Substitutions in a nanobody against a PH domain-containing protein

The binder covers a largely acidic helix, the strands beside it and nearby loops on its target, a PH domain-containing protein from Rhodobacterales. All structures and binding effects here are predictions from computer-built interfaces, not measurements.

Target sequence, possibly a single domain of the protein: MEKFNFIVDVMNNGPIERMESFVHEEFLFFKEYGMQDRGEWLSEIRELVEGDWQFKEPNLVAENEDVLVFNHIVLDDGQKFRVTAVNFSKDGQTWRLSTHRTLIKD

Starting nanobody (VHH): QVQLVQSGGGLVQAGGSLRLSCAASVRSFSLYELGWYRQAPGKQRELVADIDSYGDTNYADSGKGRFTISRDNAKNTVYLQMNRLKPEDTAVYYCHAELLAGDAYRAWGQGTQVTVSS

Predicted complex (target, then binder):
């Protein structure tokens, strides 16, 4: 729960600099249609944090020293999606991240 | 807040051309992946073209060879040039912007009608 609470707090409240020491130098983010390295990912995360980003219904699924799995709700064009984030740790930092979304029916 | 304001639609005869524009109200436009979608009455919204932050483009088969997506990062604007228009291109066209990180920072334009008469 410690990493989960930290990530939610930084993403909702900033400042983004709190995230930099948490993210491994070898970090990679994977999505169905793309991949980002640490610099690319942090640049986009900064845009979110300094904008109006807020997690909607963040929910912890599992957490230990090696892995963090949580989900949250995203609205896209009036439709609700559940986004599941899967994080792997290396040397106490987030090392690999993937996200996956599924449509939530009514 | 990300806002997308579209312009350029209208009525055109078959074989004609239109250029759609979409201006974005964001701090770091160059980070965004951008796209154009369209929706005809009674149909699902479908991808027409997209362009990533590196300028690499992808086109749906329906407009390949006739449509060109481009971006002007200095003007925070994405364009869709549509040539050799056909009646089946008639639809409401929407621009779309997203960041990859977080799967969450997405915006849609208000839509613009394109009508192609035979």
């Amino acid at each position: 729960m410690e990493k989960f609470n930290f990530i939610v707090d930084v993403m909702n409240n900033g400042p983004i600099e709190r995230m930099e020491s948490f993210v491994h130098e070898e970090f990679l983010f994977f999505k169905e249609y793309g991949m980002q390295d640490r610099g690319e990912w942090l640049s986009e995360i900064r845009e979110l944090v300094e904008g109006d980003w807020q997690f909607k219904e963040p929910n912890l699924v599992a957490e230990n020293e090696d892995v963090l799995v949580f989900n949250h709700i995203v609205l896209d064009d009036g439709q609700k999606f559940r986004v599941t984030a899967v994080n792997f740790s290396k040397d106490g930092q987030t090392w690999r991240l993937s996200t996956h979304r599924t449509l939530i029916k009514d | 807040q990300v806002q997308l304001v579209q312009s350029g639609g209208g009525l055109v005869q078959a074989g004609g051309s239109l250029r759609l524009s979409c201006a974005a109200s964001v701090r770091s436009f160059s980070l965004y992946e951008l796209g154009w979608y369209r929706q005809a009455p009674g149909k699902q919204r479908e991808l027409v073209a997209d362009i990533d932050s590196y300028g690499d483009t992808n086109y749906a088969d329906s407009g390949k060879g006739r449509f060109t997506i481009s971006r002007d990062n200095a003007k925070n604007t994405v364009y869709l040039q549509m040539n050799r228009l056909k009646p089946e291109d008639t639809a409401v066209y929407y621009c779309h912007a997203e960041l990859l990180a977080g799967d969450a920072y997405r915006a849609w334009g208000q839509g613009t009608q394109v009508t192609v008469s035979s």

Residues are numbered sequentially along each chain, not by an antibody scheme. Each step makes substitutions in the binder and is compared with the incumbent, the top-ranked design up to that point.

1. What does R27V/A104P do to the starting design? In CDR1, R27 forms salt bridges with target E47 and E50, while in CDR3, A104 rests against target W53 and V74. The variant is expected to be a much weaker binder, and it cannot be placed reliably on the target. Valine gives up the positive charge and proline constrains the backbone, so either could be responsible.

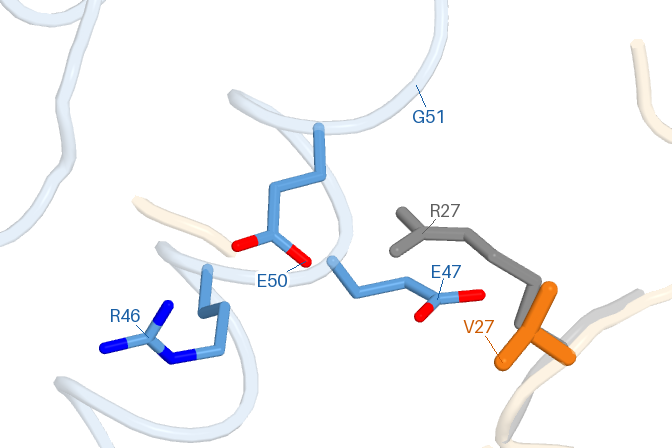
R27V laid onto the earlier pose near target E47 and E50, with the old side chain gray, the new one orange and target residues blue. Only one of the repeated predictions is pictured each time, with dashes for its possible hydrogen bonds; the description keeps to bonds found in a majority of the models.

2. How does A101R fare? A101 in CDR3 lies against E44 and I45 of the target helix and makes a backbone hydrogen bond to E44. Computed binding goes down. The arginine lies along target K31 and Y33 instead, the backbone bond disappears, and binder E98 loses its salt bridge to target K31. Despite some new contacts nearby, the long side chain probably fits poorly where alanine sat close to the helix.

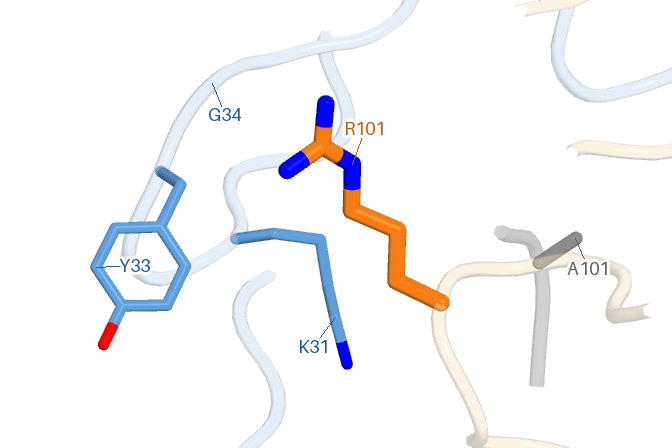
A101R beside target K31, Y33 and G34, with the old binder laid onto the new pose.

3. What follows from A104R, which replaces the methyl group touching target W53 and V74? The result is a large predicted loss, with no dependable binding position. A plausible reading is that this nonpolar spot has neither the room nor the polar partners that arginine needs.

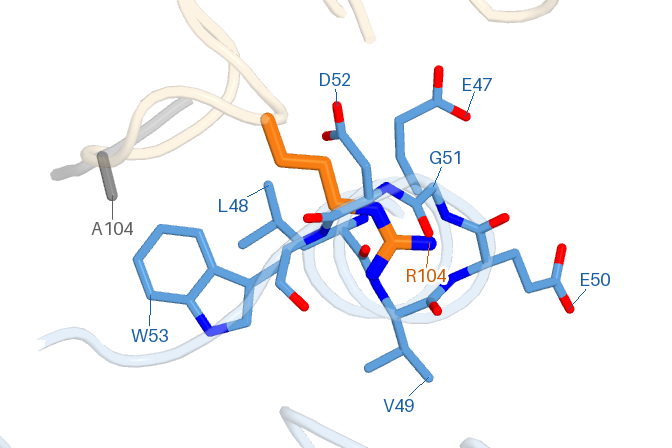
A104R laid onto the earlier pose near target L48, D52 and W53.

4. What is the effect of V26Q, at a CDR1 residue that only grazes target E47? The variant ranks far lower, and its placement is uncertain. So faint a contact does not explain this, though valine may help shape the loop carrying binder R27 and S28.

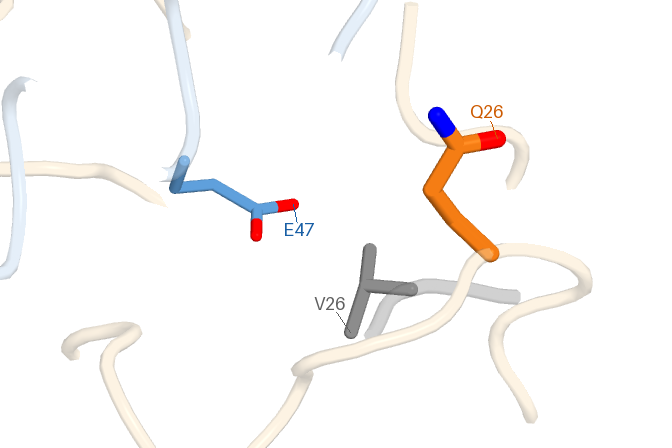
V26Q with target E47.

5. What if A104G removes the methyl group that meets target W53 and V74? This is predicted to be advantageous, and the variant becomes the incumbent. Glycine only brushes target L48 and W53, but binder D103 gains a hydrogen bond to target T99, binder Y105 gains one to the backbone of target D52, and binder L100 leans on target E44. Binder Y32 lets go of target E47, and binder E98 of target K31. A smaller, more flexible residue may let CDR3 settle more comfortably, which would also fit the outcome with arginine.

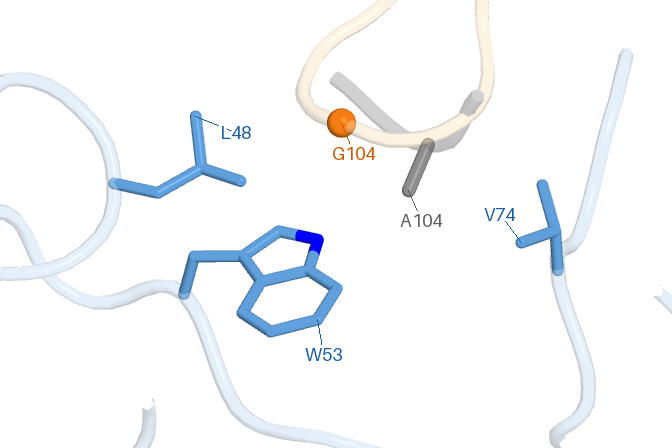
A104G with target L48, W53 and V74.

6. With G104 carried forward, how does S28M compare? S28 in CDR1 touches target E47 and hydrogen-bonds to it. The variant is expected to be a weaker binder. Methionine keeps the touch but loses the bond, suggesting that the exposed carboxylate is better served by a hydroxyl than by extra nonpolar surface.

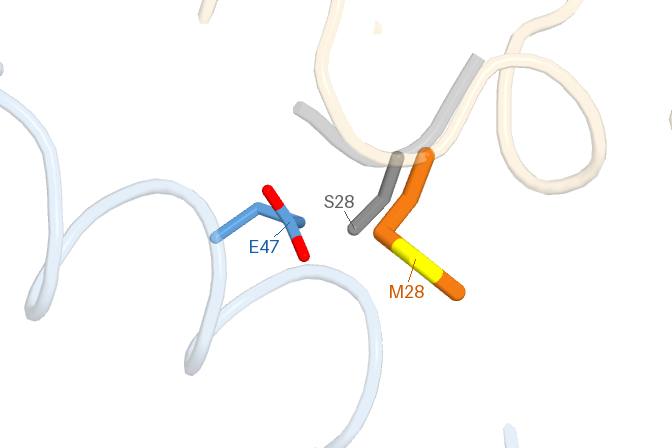
S28M with target E47.

7. What comes of R27N/L100A? R27 pairs with target E47 and E50, and L100 in CDR3 rests on target E44 and bonds to it through the backbone. Together the substitutions give a predicted loss. N27 offers a backbone hydrogen bond to target E47 in place of the salt bridges, and A100 makes backbone bonds to target K31 and E44. Lost charge pairing and lost nonpolar bulk are both possible causes, and this step cannot separate them.

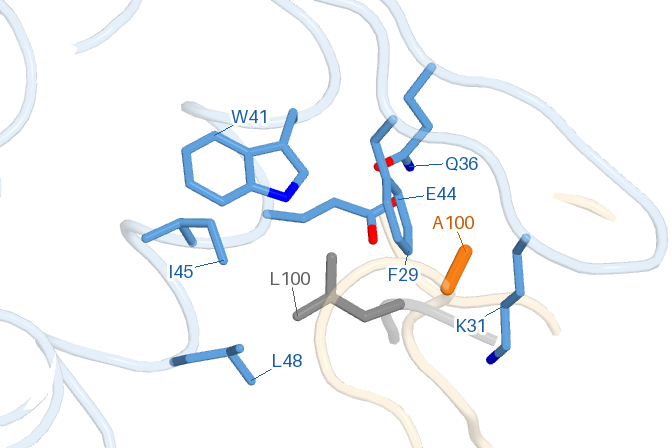
L100A, one of the paired substitutions, with target F29, K31, Q36 and E44.

8. How does the interface respond to L99N? L99 in CDR3 lies against E44 and E47 on the target helix. Computed binding drops sharply, and no convincing arrangement of the complex emerges. Glutamates have nonpolar stems beneath their charged tips, and leucine probably covers these in a way that short, polar asparagine cannot.

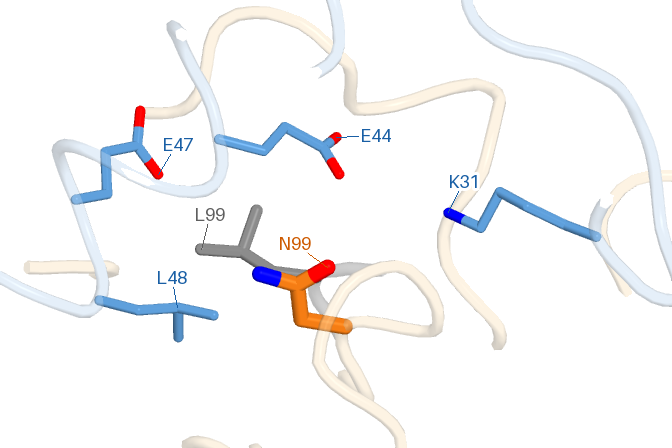
L99N with target E44, E47 and L48.

9. Where does L100R rank, given that the leucine sits against acidic target E44? It ranks lower. Arginine does form a salt bridge with target E44, touches target Q36 and makes backbone bonds to target K31 and E44, while binder Y105 loses its bonds to the backbone of target D52 and W53. The new charge pair may not repay the cost of drawing a charged group out of water near target K31.

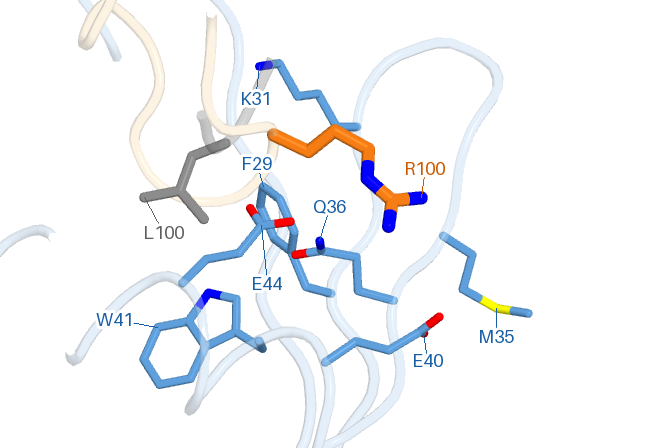
L100R with target F29, K31, Q36 and E44.

10. What happens with Y105V? Y105 in CDR3 lies against target L48 and W53, and hydrogen-bonds to target D52 and to the backbone of both D52 and W53. The substitution is predicted to be severely damaging, leaving the binder without a well-defined position. Valine has neither the broad ring nor the hydroxyl, so it probably gives up nonpolar contact and hydrogen bonding at once.

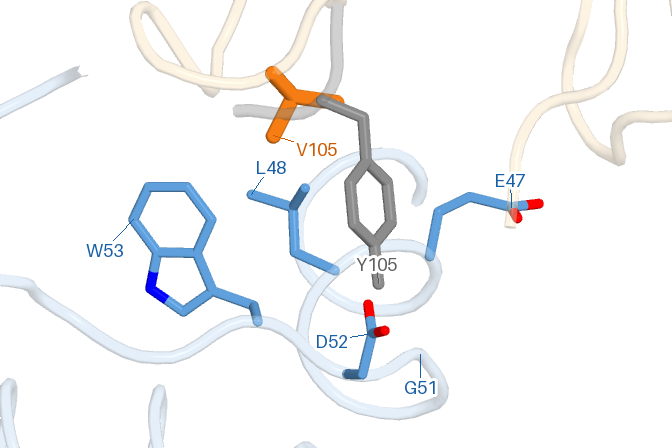
Y105V with target L48, D52 and W53.

11. How does S28L/D103Q turn out? S28 hydrogen-bonds to target E47, while D103 in CDR3 touches target V83 and hydrogen-bonds to target T99. The pair ranks far lower, and the modelled complex is too uncertain to interpret. Leucine removes a hydroxyl, as methionine did in step 6, and glutamine removes a negative charge near target K31 and R101. Either or both may matter.

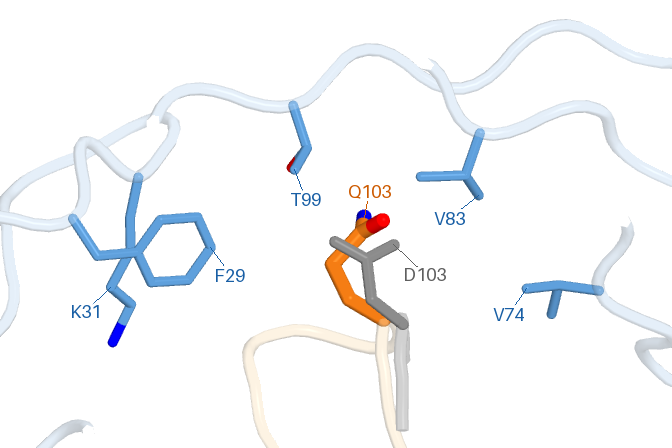
D103Q, one of the paired substitutions, with target K31, V83 and T99.

12. What does L99H do, setting a ring where leucine meets target E44 and E47? A large predicted loss follows, with no trustworthy fit to the target. Histidine is closer to leucine in size than asparagine is, but it is flat and polar, so bulk alone seems insufficient here.

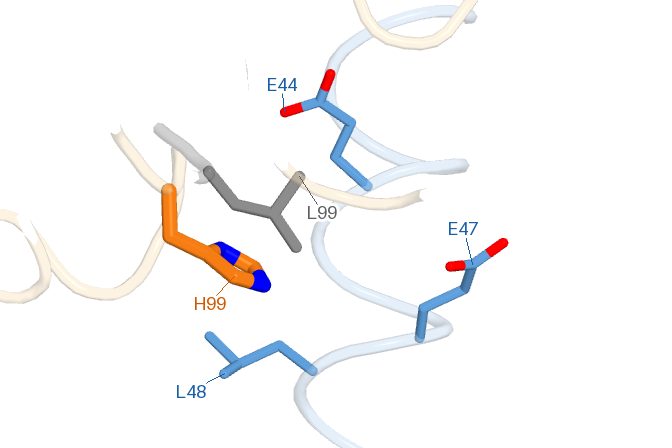
L99H with target E44, E47 and L48.

13. And L99K, which trades the same leucine for a positive charge beside target E44 and E47? It is expected to be a far weaker binder, again without a reliable placement. Opposite charges look attractive, yet asparagine, histidine and lysine all fare badly. The likeliest inference is that this position needs a snug nonpolar side chain, however acidic its surroundings.

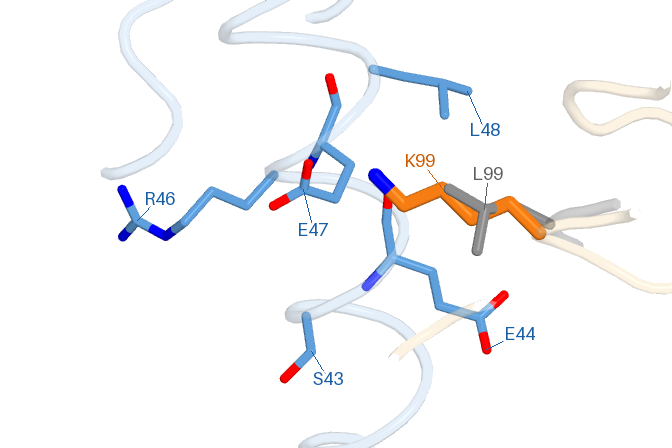
L99K laid onto the earlier pose near target E44, E47 and L48.

14. What changes with D103E, which lengthens the acid touching target V83 and bonded to target T99? Computed binding goes down. Glutamate keeps both contacts, lies against target T99 and adds a backbone bond to target W53, but binder framework residue W108 loses its hydrogen bond to target D76. The contacts give no clear explanation, though the extra length may shift the loop and the adjoining framework.

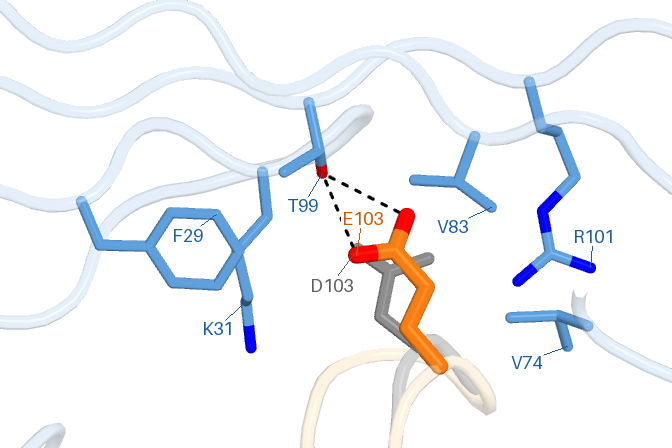
D103E with target K31, V83, T99 and R101.

15. How does Y105W compare, with a larger ring replacing the tyrosine that touches target L48 and W53 and bonds to the D52–W53 loop? It is predicted to be damaging. Tryptophan lies against target L48, D52 and W53 but makes none of tyrosine's hydrogen bonds, and new bonds from binder E33 and E98 to target Y33 apparently do not compensate. Since the loss is milder than with valine, ring and hydroxyl probably both contribute.

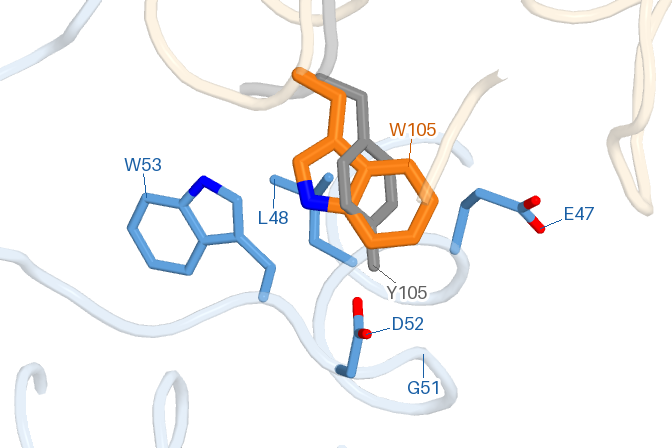
Y105W with target L48, D52 and W53.

16. What does L100A do alone, shortening the side chain that rests on target E44? It ranks lower. Alanine keeps the backbone bond to target E44 and touches target K31, while binder Y105 loses its bonds to the target backbone. A methyl group probably fills too little of the space between helix and strands. This substitution could account for the loss in step 7, leaving the effect of R27N unresolved.

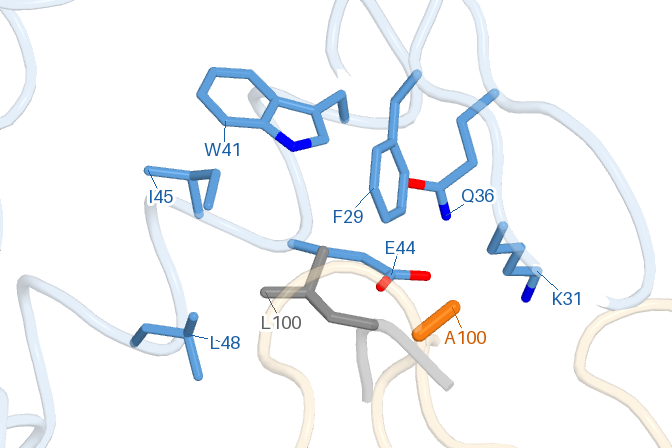
L100A with target F29, K31, Q36 and E44.

17. What is the outcome of S53K/L100F? S53 in CDR2 has no lasting contact with the target, and L100 leans on target E44 and bonds to it through the backbone. The pair brings a predicted gain and becomes the incumbent. K53 forms a salt bridge with target E44. F100 spreads across target F29, K31, Y33, G34, M35 and Q36, with backbone bonds to target K31 and E44. Binder Y32 regains target E47 and binder Y105 loses its bonds to the target backbone, but both also happened with alanine and arginine at position 100. The new charge pair and the ring's broad contact are likelier explanations, though neither can be credited alone.

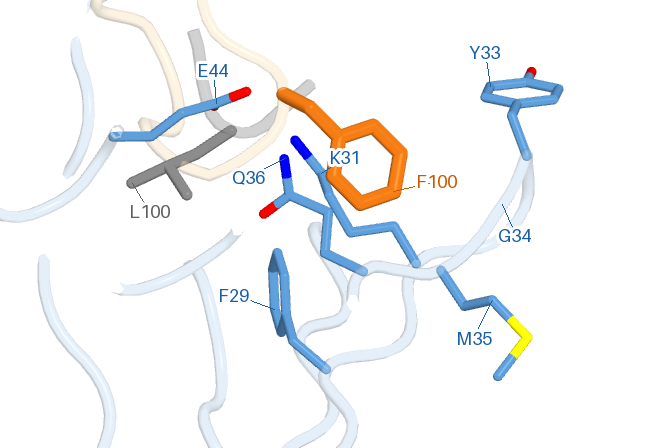
L100F, one of the paired substitutions, with target F29, K31, Y33, Q36 and E44.

18. With K53, F100 and G104 in place, what does Y32M do? Y32 in CDR1 lies against target E47 and hydrogen-bonds to it. Computed binding falls steeply. Methionine makes no persistent target contact, and binder framework residue R45 loses its salt bridge to target D77. Because step 5 ranked higher despite losing the Y32 contacts, the tyrosine may also matter for supporting the binder's own loops.

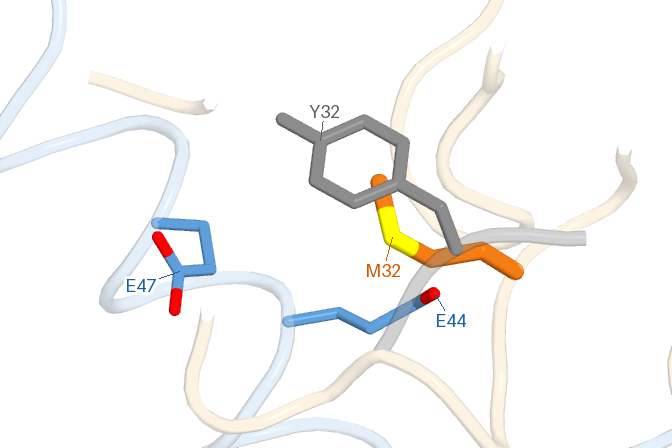
Y32M with target E44 and E47.

The best design overall is the one from step 17, carrying S53K/L100F/A104G. It is expected to be a much stronger binder than the starting nanobody, although confidence in its modelled interface is only moderate.

Final sequence: QVQLVQSGGGLVQAGGSLRLSCAASVRSFSLYELGWYRQAPGKQRELVADIDKYGDTNYADSGKGRFTISRDNAKNTVYLQMNRLKPEDTAVYYCHAELFAGDGYRAWGQGTQVTVSS

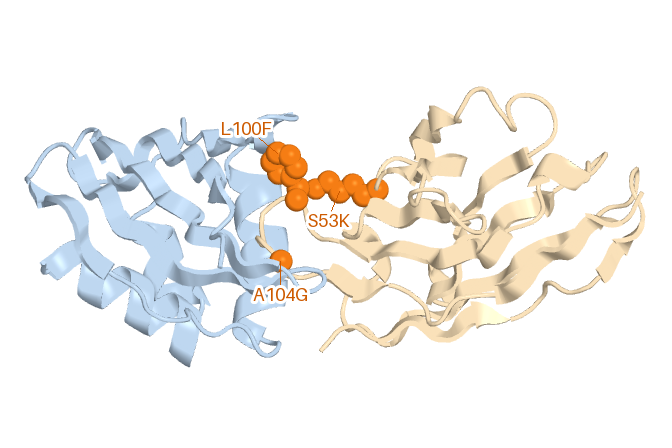
The final complex, with the target pale blue, the binder pale orange and the side chains that differ from the start shown as orange spheres.

Against this target, the predictions favor an interface built around CDR3. They prefer leucine at binder position 99 against target E44, E47 and L48, alanine at 101 close to the helix, and glycine at 104. Binder position 105 suits tyrosine, with its ring on target L48 and W53 and a hydrogen bond to target D52. Aspartate is preferred at binder position 103, where it pairs with target K31 and R101 in the final model. Phenylalanine at binder position 100, covering the target strands, is favored together with lysine at 53, which reaches target E44.

In CDR1, the predictions favor keeping V26, along with S28 and Y32 as hydrogen-bond partners for target E47. Binder R27 pairs with target E50, though it was never changed alone. The choices to avoid are polar or charged side chains at binder position 99, a small one at 100, arginine at 100, 101 or 104, and loss of the hydroxyl-bearing residues at 28, 32 and 105. An acidic surface invites positive charge, but here the predictions accept it only around the edge of the interface and favor close nonpolar fit against the middle of the helix.